# Designing a nanobody against a charged helix on a universal stress protein

How do you grip a surface made mostly of charged, well-hydrated side chains? This site, on a nucleotide-binding UspA family universal stress protein from Deinococcus, centres on a helix that runs from acidic residues, past a valine, to several arginines. A binder has to pay for the water it displaces while accommodating both signs of charge.

Target sequence: MYRHVLVPTDFSAVSDLATRHACDLVRALGGQLTLLHLLEGPAADPEEAQVQLERLRRYARRPPTLLTRHCAPEGVVSSILTCLSEQRADLIVVGATGQGRSGSLSSVARELAFHASVPVHVVPAALTRTTAPPSGWRNIVQPT

Starting nanobody (VHH): EVQLVESGGGLVQAGGSLRLSCVASGIIDDKSFLAWYRQPPGNERDWVATIYKKRTFYADSVKGRFTVSRDNAKNTLYLQMNSLEPEDTATYYCWDYKRKIWGQGTLVTVSS

Structure prediction before any mutation:
Amino acid sequence: MYRHVLVPTDFSAVSDLATRHACDLVRALGGQLTLLHLLEGPAADPEEAQVQLERLRRYARRPPTLLTRHCAPEGVVSSILTCLSEQRADLIVVGATGQGRSGSLSSVARELAFHASVPVHVVPAALTRTTAPPSGWRNIVQPT
Amino acid sequence: EVQLVESGGGLVQAGGSLRLSCVASGIIDDKSFLAWYRQPPGNERDWVATIYKKRTFYADSVKGRFTVSRDNAKNTLYLQMNSLEPEDTATYYCWDYKRKIWGQGTLVTVSS
């Protein structure tokens, strides 16, 4: 049973879906939720990140932990894995795709699955893209 | 005990404009963290706009058409809605993130 779920978010629509499904999972099974946003580069906007994280927290029945971190030079995957260890989360939930660069978030999800010490659940973008039901976490391949 | 009261809703034709008000019984200032949400019939409440530290933030669906503002002297939050579309039909609520209170809501109906 997953006791602490980490959800990285870039505030995209797909990332919002991943957040909502993680909230439903934690609500159904009990446990903690951490929402993580990584501030990338000089264009990063901490105030917008706070506004967006507060918008997303309303999907959770119990208050989640809201984290904002500067992205390390090693990149997004390394930064997420560091936060995973610090928070002692036992599940990562991510969207299948992300903002802007269609391959970038898929690459992040794949790299997390290879390197994370915990399961990674990938939430699909939309029903019309696959035959999977709207509950995206049902389609997550669980590594063993 | 702080309360939020919305007003200014009504029936309007597509393309029209409305200004919503949310009056607080407590102090509103630059440290307030205030938002507008809306609930279309039969749907969940969706975020519309936020004002925080003199900055404004908008959902993509309303960007360029809606403007959130605050008058601290009147303890009032405003939502100016322009170029209204039938999809904007909803009950509009103000939300105070710090106090965790909702207003009662004001209904906006946009006819085609």
């Amino acid at each position: 049973m997953y006791r602490h779920v980490l959800v990285p978010t870039d505030f995209s629509a797909v990332s919002d879906l991943a957040t909502r499904h993680a909230c439903d999972l934690v609500r159904a099974l009990g446990g903690q939720l951490t929402l993580l946003h990584l501030l990338e580069g000089p264009a990063a906007d901490p105030e917008e990140a706070q506004v967006q994280l507060e918008r997303l927290r309303r999907y959770a029945r119990r208050p989640p932990t809201l984290l904002t971190r500067h992205c390390a030079p090693e990149g997004v995957v390394s930064s997420i894995l560091t936060c995973l260890s610090e928070q002692r989360a036992d599940l990562i939930v991510v969207g299948a795709t992300g903002q802007g660069r269609s391959g970038s978030l898929s690459s992040v999800a794949r790299e997390l699955a290879f390197h994370a010490s915990v399961p990674v659940h990938v939430v699909p973008a939309a029903l019309t893209r696959t035959t999977a039901p709207p509950s995206g976490w049902r389609n997550i391949v669980q590594p063993t | 005990e702080v309360q939020l009261v919305e007003s200014g809703g009504g029936l309007v034709q597509a393309g029209g404009s409305l200004r919503l008000s949310c009056v607080a019984s407590g102090i509103i200032d630059d440290k307030s963290f205030l938002a507008w949400y809306r609930q279309p019939p039969g749907n969940e409440r969706d975020w519309v706009a936020t004002i925080y530290k003199k900055r404004t933030f908008y959902a993509d669906s309303v960007k360029g058409r809606f403007t959130v503002s605050r008058d601290n002297a009147k303890n009032t939050l405003y939502l100016q809605m322009n170029s209204l579309e039938p999809e904007d039909t909803a009950t509009y609520y103000c939300w105070d993130y710090k106090r965790k209170i909702w207003g009662q809501g004001t209904l906006v109906t946009v006819s085609s």

All structures and binding changes here are computed predictions, not measurements. Numbering is sequential along each chain rather than by an antibody scheme. Substitutions are always in the nanobody, and each trial is compared with the baseline, the best design so far.

## Trial 1: F57L and Y97K

If F57L and Y97K go ahead, the baseline is predicted to remain by far the better binder. In CDR2, Phe57 rests against target Glu48 and Val51, while Tyr97 in CDR3 lies against target Glu54. The variant has no reliable modelled pose. Losing either ring could cost packing, and any attraction between the new lysine and target Glu54 apparently fails to compensate.

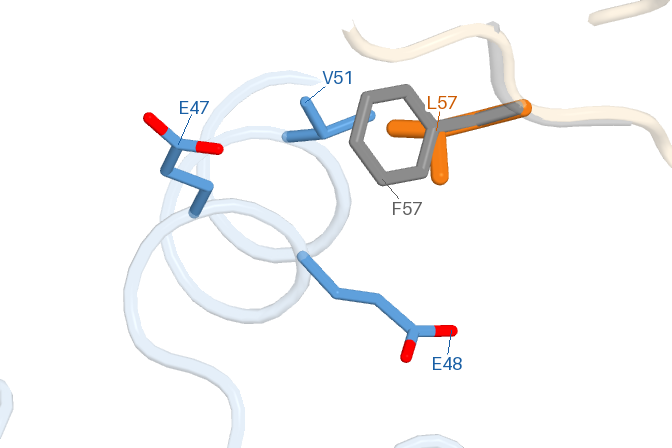
F57L laid onto the baseline pose near target Glu47, Glu48 and Val51, with the old side chain gray, the new one orange and target residues blue. Throughout, dashed lines are the polar contacts of just the one model drawn; the text goes by what most predictions agree on, which may be fewer bonds.

## Trial 2: W95S and K100F

The W95S/K100F mutant is expected to bind more avidly than the baseline, and replaces it. In CDR3, Trp95 has no steady partner, whereas Ser95 hydrogen-bonds to target Arg58. Lys100 puts a positive charge beside target Arg57, whereas Phe100 packs against that arginine and target Ala60, Arg61, Arg62 and Pro63.

The nanobody shifts, gaining contacts that include a salt bridge from its Asp46 to target Arg20, and losing the hydrogen bond from its Tyr52 to target Gln50. Trading repulsion for packing plausibly helps, but neither substitution is isolated.

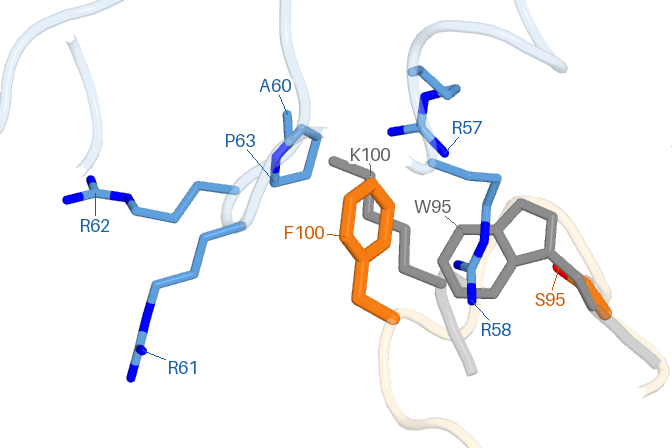
K100F and W95S near target Arg57, Arg58 and Ala60 to Pro63, with the old binder laid onto the new pose.

## Trial 3: Y52F and Y97E

The Y52F/Y97E variant shows predicted binding about on par with the baseline, which stays. In CDR2, Phe52 keeps the tyrosine's contact with target Val51 and also touches target Gln50. Glu97 swaps packing on target Glu54 and a backbone hydrogen bond to target Arg57 for a salt bridge with target Arg58. The pose shifts and the nanobody's Asp46 loses its salt bridge, so gains and losses may cancel.

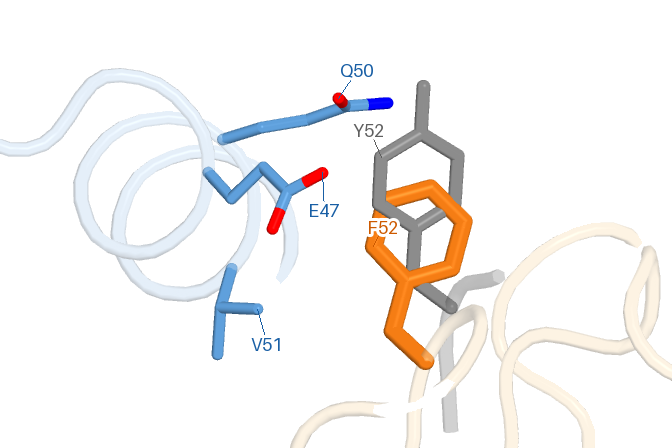
Y52F beside target Glu47, Gln50 and Val51.

## Trial 4: T50S and S95Y

The prediction for T50S with S95Y: a far worse binder, so both are dropped. Thr50 in CDR2 touches target Val51, and Ser95 hydrogen-bonds to target Arg58. With a methyl group removed from one and a ring added to the other, no convincing pose emerges. Bulk at position 95 is an uncertain culprit, since the starting design accommodates tryptophan there.

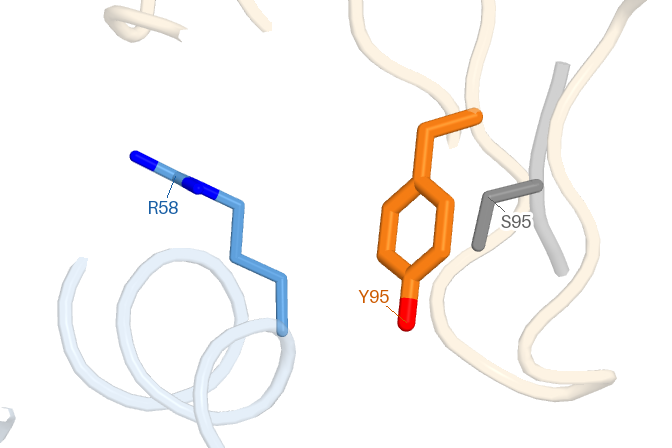
S95Y beside target Arg58.

## Trial 5: R55Q

The binder bearing R55Q falls far short of the baseline in predicted binding. The nanobody's Arg55, in CDR2, forms salt bridges with target Asp45 and Glu47. Glutamine can hydrogen-bond but is shorter and neutral, and the variant cannot be placed with confidence. This lone substitution suggests that the arginine anchors the acidic end of the site.

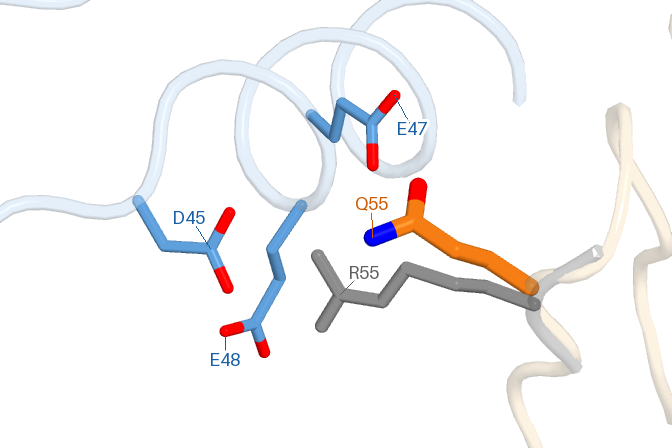
R55Q laid onto the baseline pose near target Asp45, Glu47 and Glu48.

## Trial 6: Y52P and F100D

Should Y52P and F100D be made, recognition of the target is predicted to deteriorate sharply. Tyr52 covers target Val51 and Phe100 lies along target Arg57 and Ala60 to Pro63, but their replacements yield no dependable pose. Proline may distort CDR2, while aspartate gives up a broad packing face, even though its charge complements the nearby arginines.

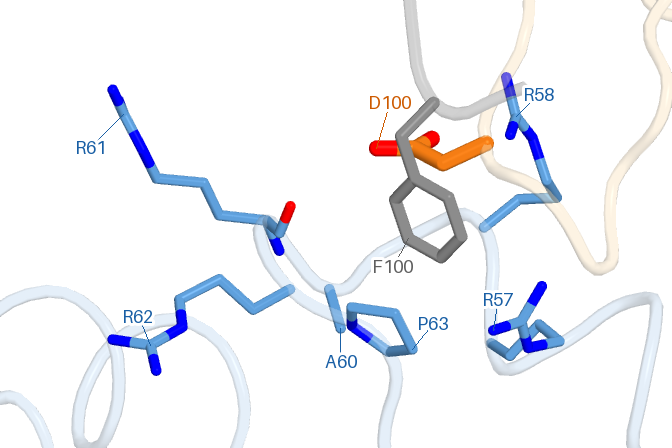
F100D laid onto the baseline pose near target Arg57, Arg58 and Ala60 to Pro63.

## Trial 7: K53H and Y97I

If K53H and Y97I go ahead, the baseline is expected to stay the better binder. In CDR2, the salt bridge from Lys53 to target Glu47 becomes a hydrogen bond from the mostly neutral histidine. Ile97 still touches target Glu54 but lacks the backbone hydrogen bond to target Arg57. The shifted pose also separates Ser95 from target Arg58 and Asp46 from target Arg20, so weaker polar pairing may be responsible.

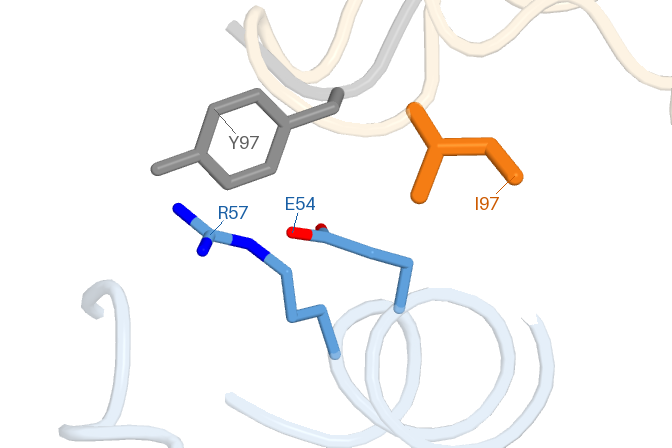
Y97I beside target Glu54 and Arg57.

## Trial 8: Y97E and K98E

The Y97E/K98E mutant is predicted to bind more avidly, and becomes the baseline. Like the tyrosine, Glu97 lies against target Glu54, now a like charge, but it also forms a salt bridge with target Arg58. Neither lysine nor glutamate at CDR3 position 98 makes steady contact.

A more negative loop may suit the target's arginines at a distance. However, Y97E gives no net gain alongside Y52F in trial 3, so the difference could come from adding Glu98, keeping Tyr52, or both.

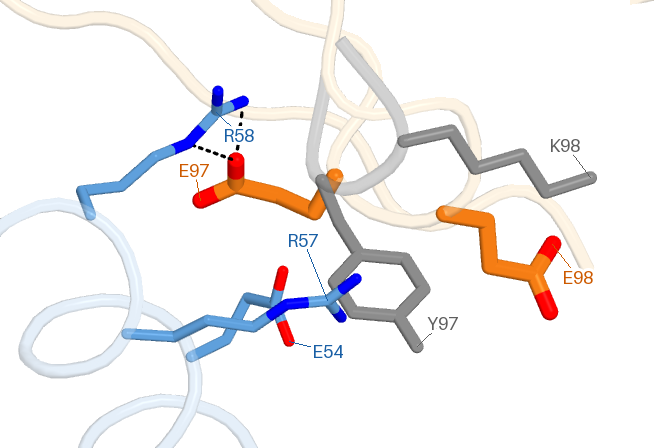
Y97E and K98E with target Glu54, Arg57 and Arg58.

## Trial 9: E97D and F100Y

The E97D/F100Y variant is expected to bind about as well as the baseline, and is not carried forward. The shorter Asp97 retains the salt bridge to target Arg58. Tyr100 keeps the ring against target Arg57 and Arg58, adding hydrogen bonds to the target backbone at Arg57 and Ala60. These may only repay the cost of stripping water from the polar groups.

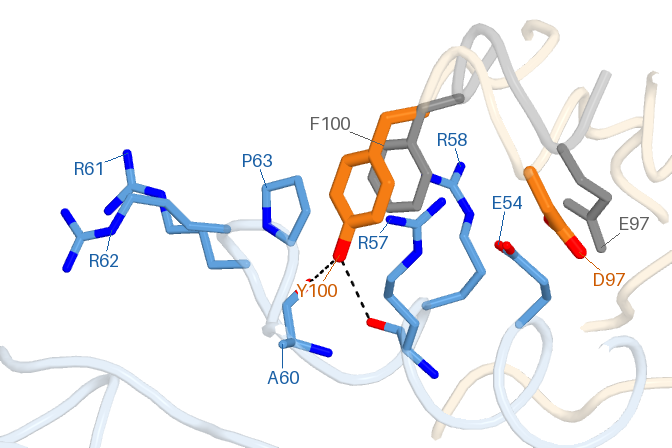
F100Y and E97D with target Glu54, Arg57, Arg58 and Ala60 to Pro63.

## Trial 10: F57Y and E97T

For F57Y with E97T, the computed verdict is a much worse binder. Tyr57 preserves the phenylalanine's packing and adds a hydrogen bond to target Glu47. Thr97 loses the salt bridge and only grazes target Glu54 and Arg57, while the nanobody's Ser95, Phe100 and Trp102 all let go of target Arg58. The lost charge or an awkwardly buried hydroxyl could each be to blame.

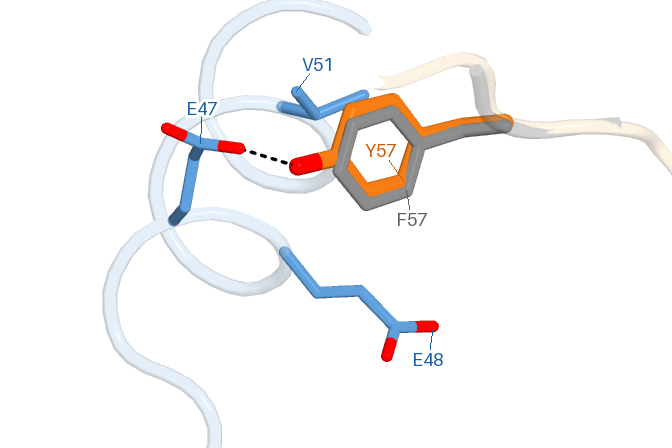
F57Y beside target Glu47, Glu48 and Val51.

## Trial 11: Y52I and R55N

The binder bearing Y52I and R55N is predicted to underperform the baseline badly. Tyr52 now lies against target Glu47, Gln50 and Val51, while the nanobody's Arg55 pairs with target Asp45 and Glu47. The variant finds no trustworthy pose. Given trial 5, losing the arginine could suffice, leaving the effect of isoleucine unknown.

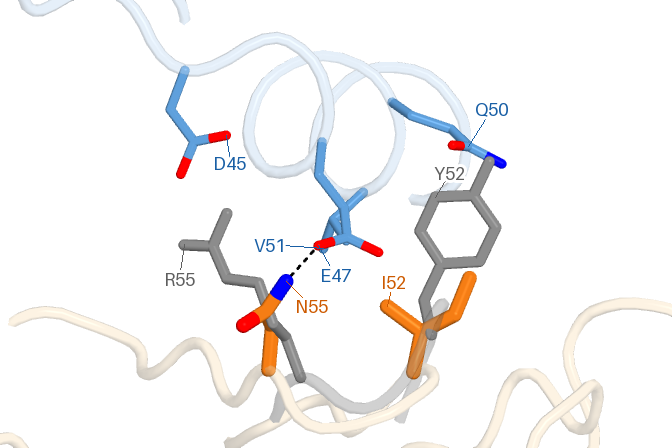
Y52I and R55N with target Asp45, Glu47, Gln50 and Val51.

## Trial 12: D96V

Should D96V be made, recognition is predicted to improve, so it joins the baseline. Asp96 in CDR3 only brushes target Arg58, and Val96 has no steady contact. Target Arg58 gains a backbone hydrogen bond with framework Arg45 but loses its contacts with the nanobody's Ser95, Glu97 and Trp102. The contacts do not explain the gain; an effect on loop shape is one possibility.

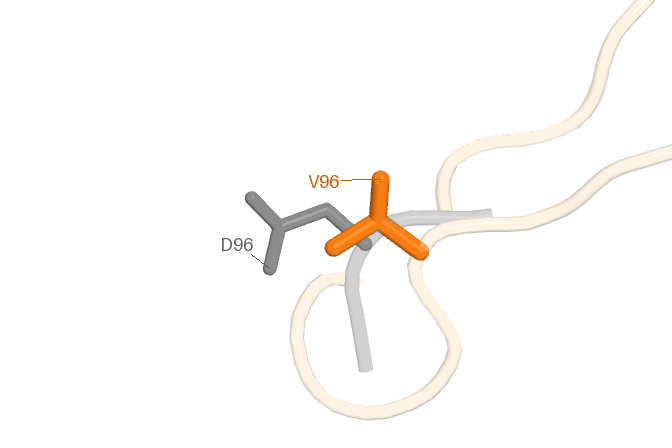
D96V, with no target residue close enough to be drawn.

## Trial 13: R55I

If R55I goes ahead, the baseline is expected to bind far better than the variant. Isoleucine cannot replace the salt bridges to target Asp45 and Glu47, and no credible pose results. A hydrophobic side chain seems no more suitable here than a neutral amide.

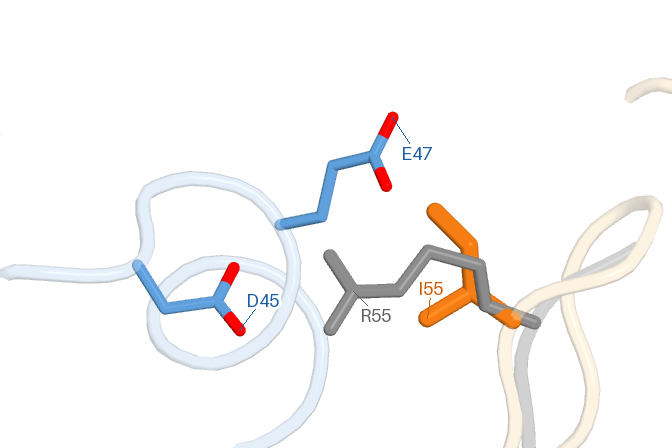
R55I laid onto the baseline pose near target Asp45 and Glu47.

## Trial 14: R55K and F57I

The R55K/F57I mutant is predicted to bind far less avidly than the baseline, and its pose is unresolved. Lysine keeps the charge that pairs with target Asp45 and Glu47 but lacks arginine's reach and forked hydrogen bonding. Isoleucine removes the ring covering target Glu47, Glu48 and Val51. Either loss could matter, so this does not rule out lysine alone.

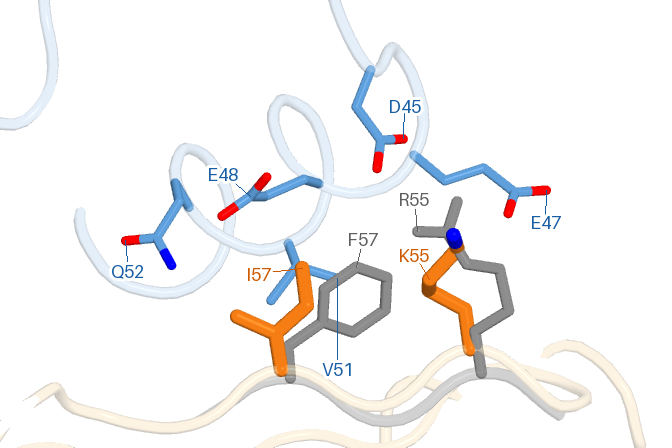
F57I and R55K laid onto the baseline pose near target Asp45, Glu47, Glu48, Val51 and Gln52.

## Trial 15: T50S

The T50S variant shows much weaker predicted binding than the baseline, and is dropped. Serine keeps the hydroxyl of Thr50 but lacks its methyl group, and the complex can no longer be modelled confidently. That methyl may complete the packing around target Val51 or steady CDR2. Its loss could also account for trial 4 without implicating Tyr95.

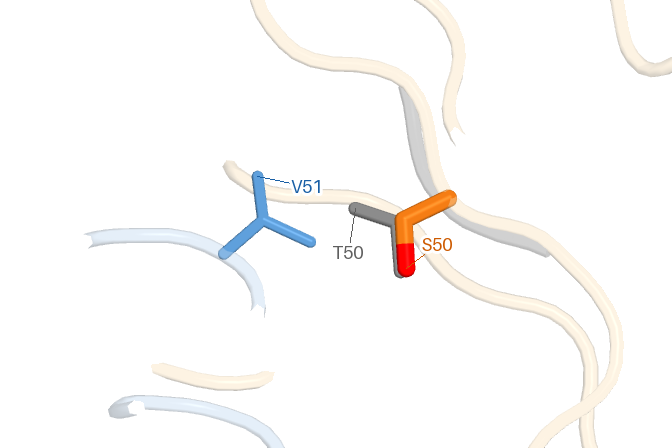
T50S laid onto the baseline pose near target Val51.

## What this target wants from a binder

The best design comes from trial 12 and carries W95S, D96V, Y97E, K98E and K100F, all in CDR3. It is predicted to bind far better than the start, with moderate confidence in the modelled interface.

Final sequence: EVQLVESGGGLVQAGGSLRLSCVASGIIDDKSFLAWYRQPPGNERDWVATIYKKRTFYADSVKGRFTVSRDNAKNTLYLQMNSLEPEDTATYYCSVEERFIWGQGTLVTVSS

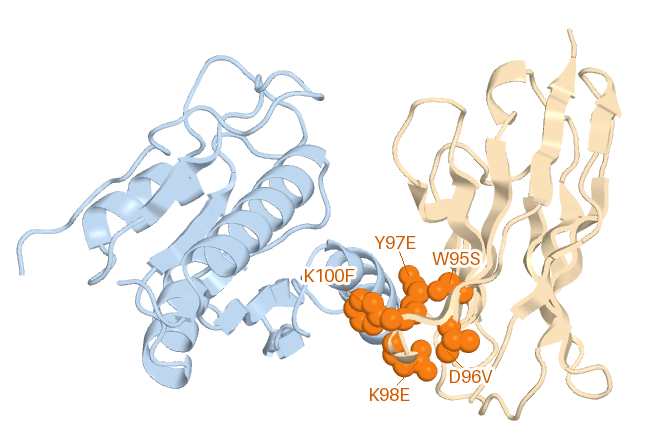
The final complex, with the target pale blue, the binder pale orange and side chains that differ from the start as orange spheres.

The predictions favor preserving CDR2. The clearest evidence supports the nanobody's Arg55 against target Asp45 and Glu47, and Thr50 against target Val51. The rings of Phe33, Tyr52 and Phe57 surround that valine, though none is tested alone. The framework contributes too, with Trp47 on the target's own Arg55, Tyr37 on target Arg58, and Glu44 paired with target Arg20.

In CDR3, the predictions favor an aromatic ring at position 100 against target Arg57 and an acid at 97, together with Ser95 and Glu98, all inferred from paired substitutions. Valine is preferred to aspartate at 96 despite making no steady contact. They argue against neutralizing nanobody position 55, trimming Thr50 to serine and, more tentatively, leaving lysines in the loop that faces the target's arginines.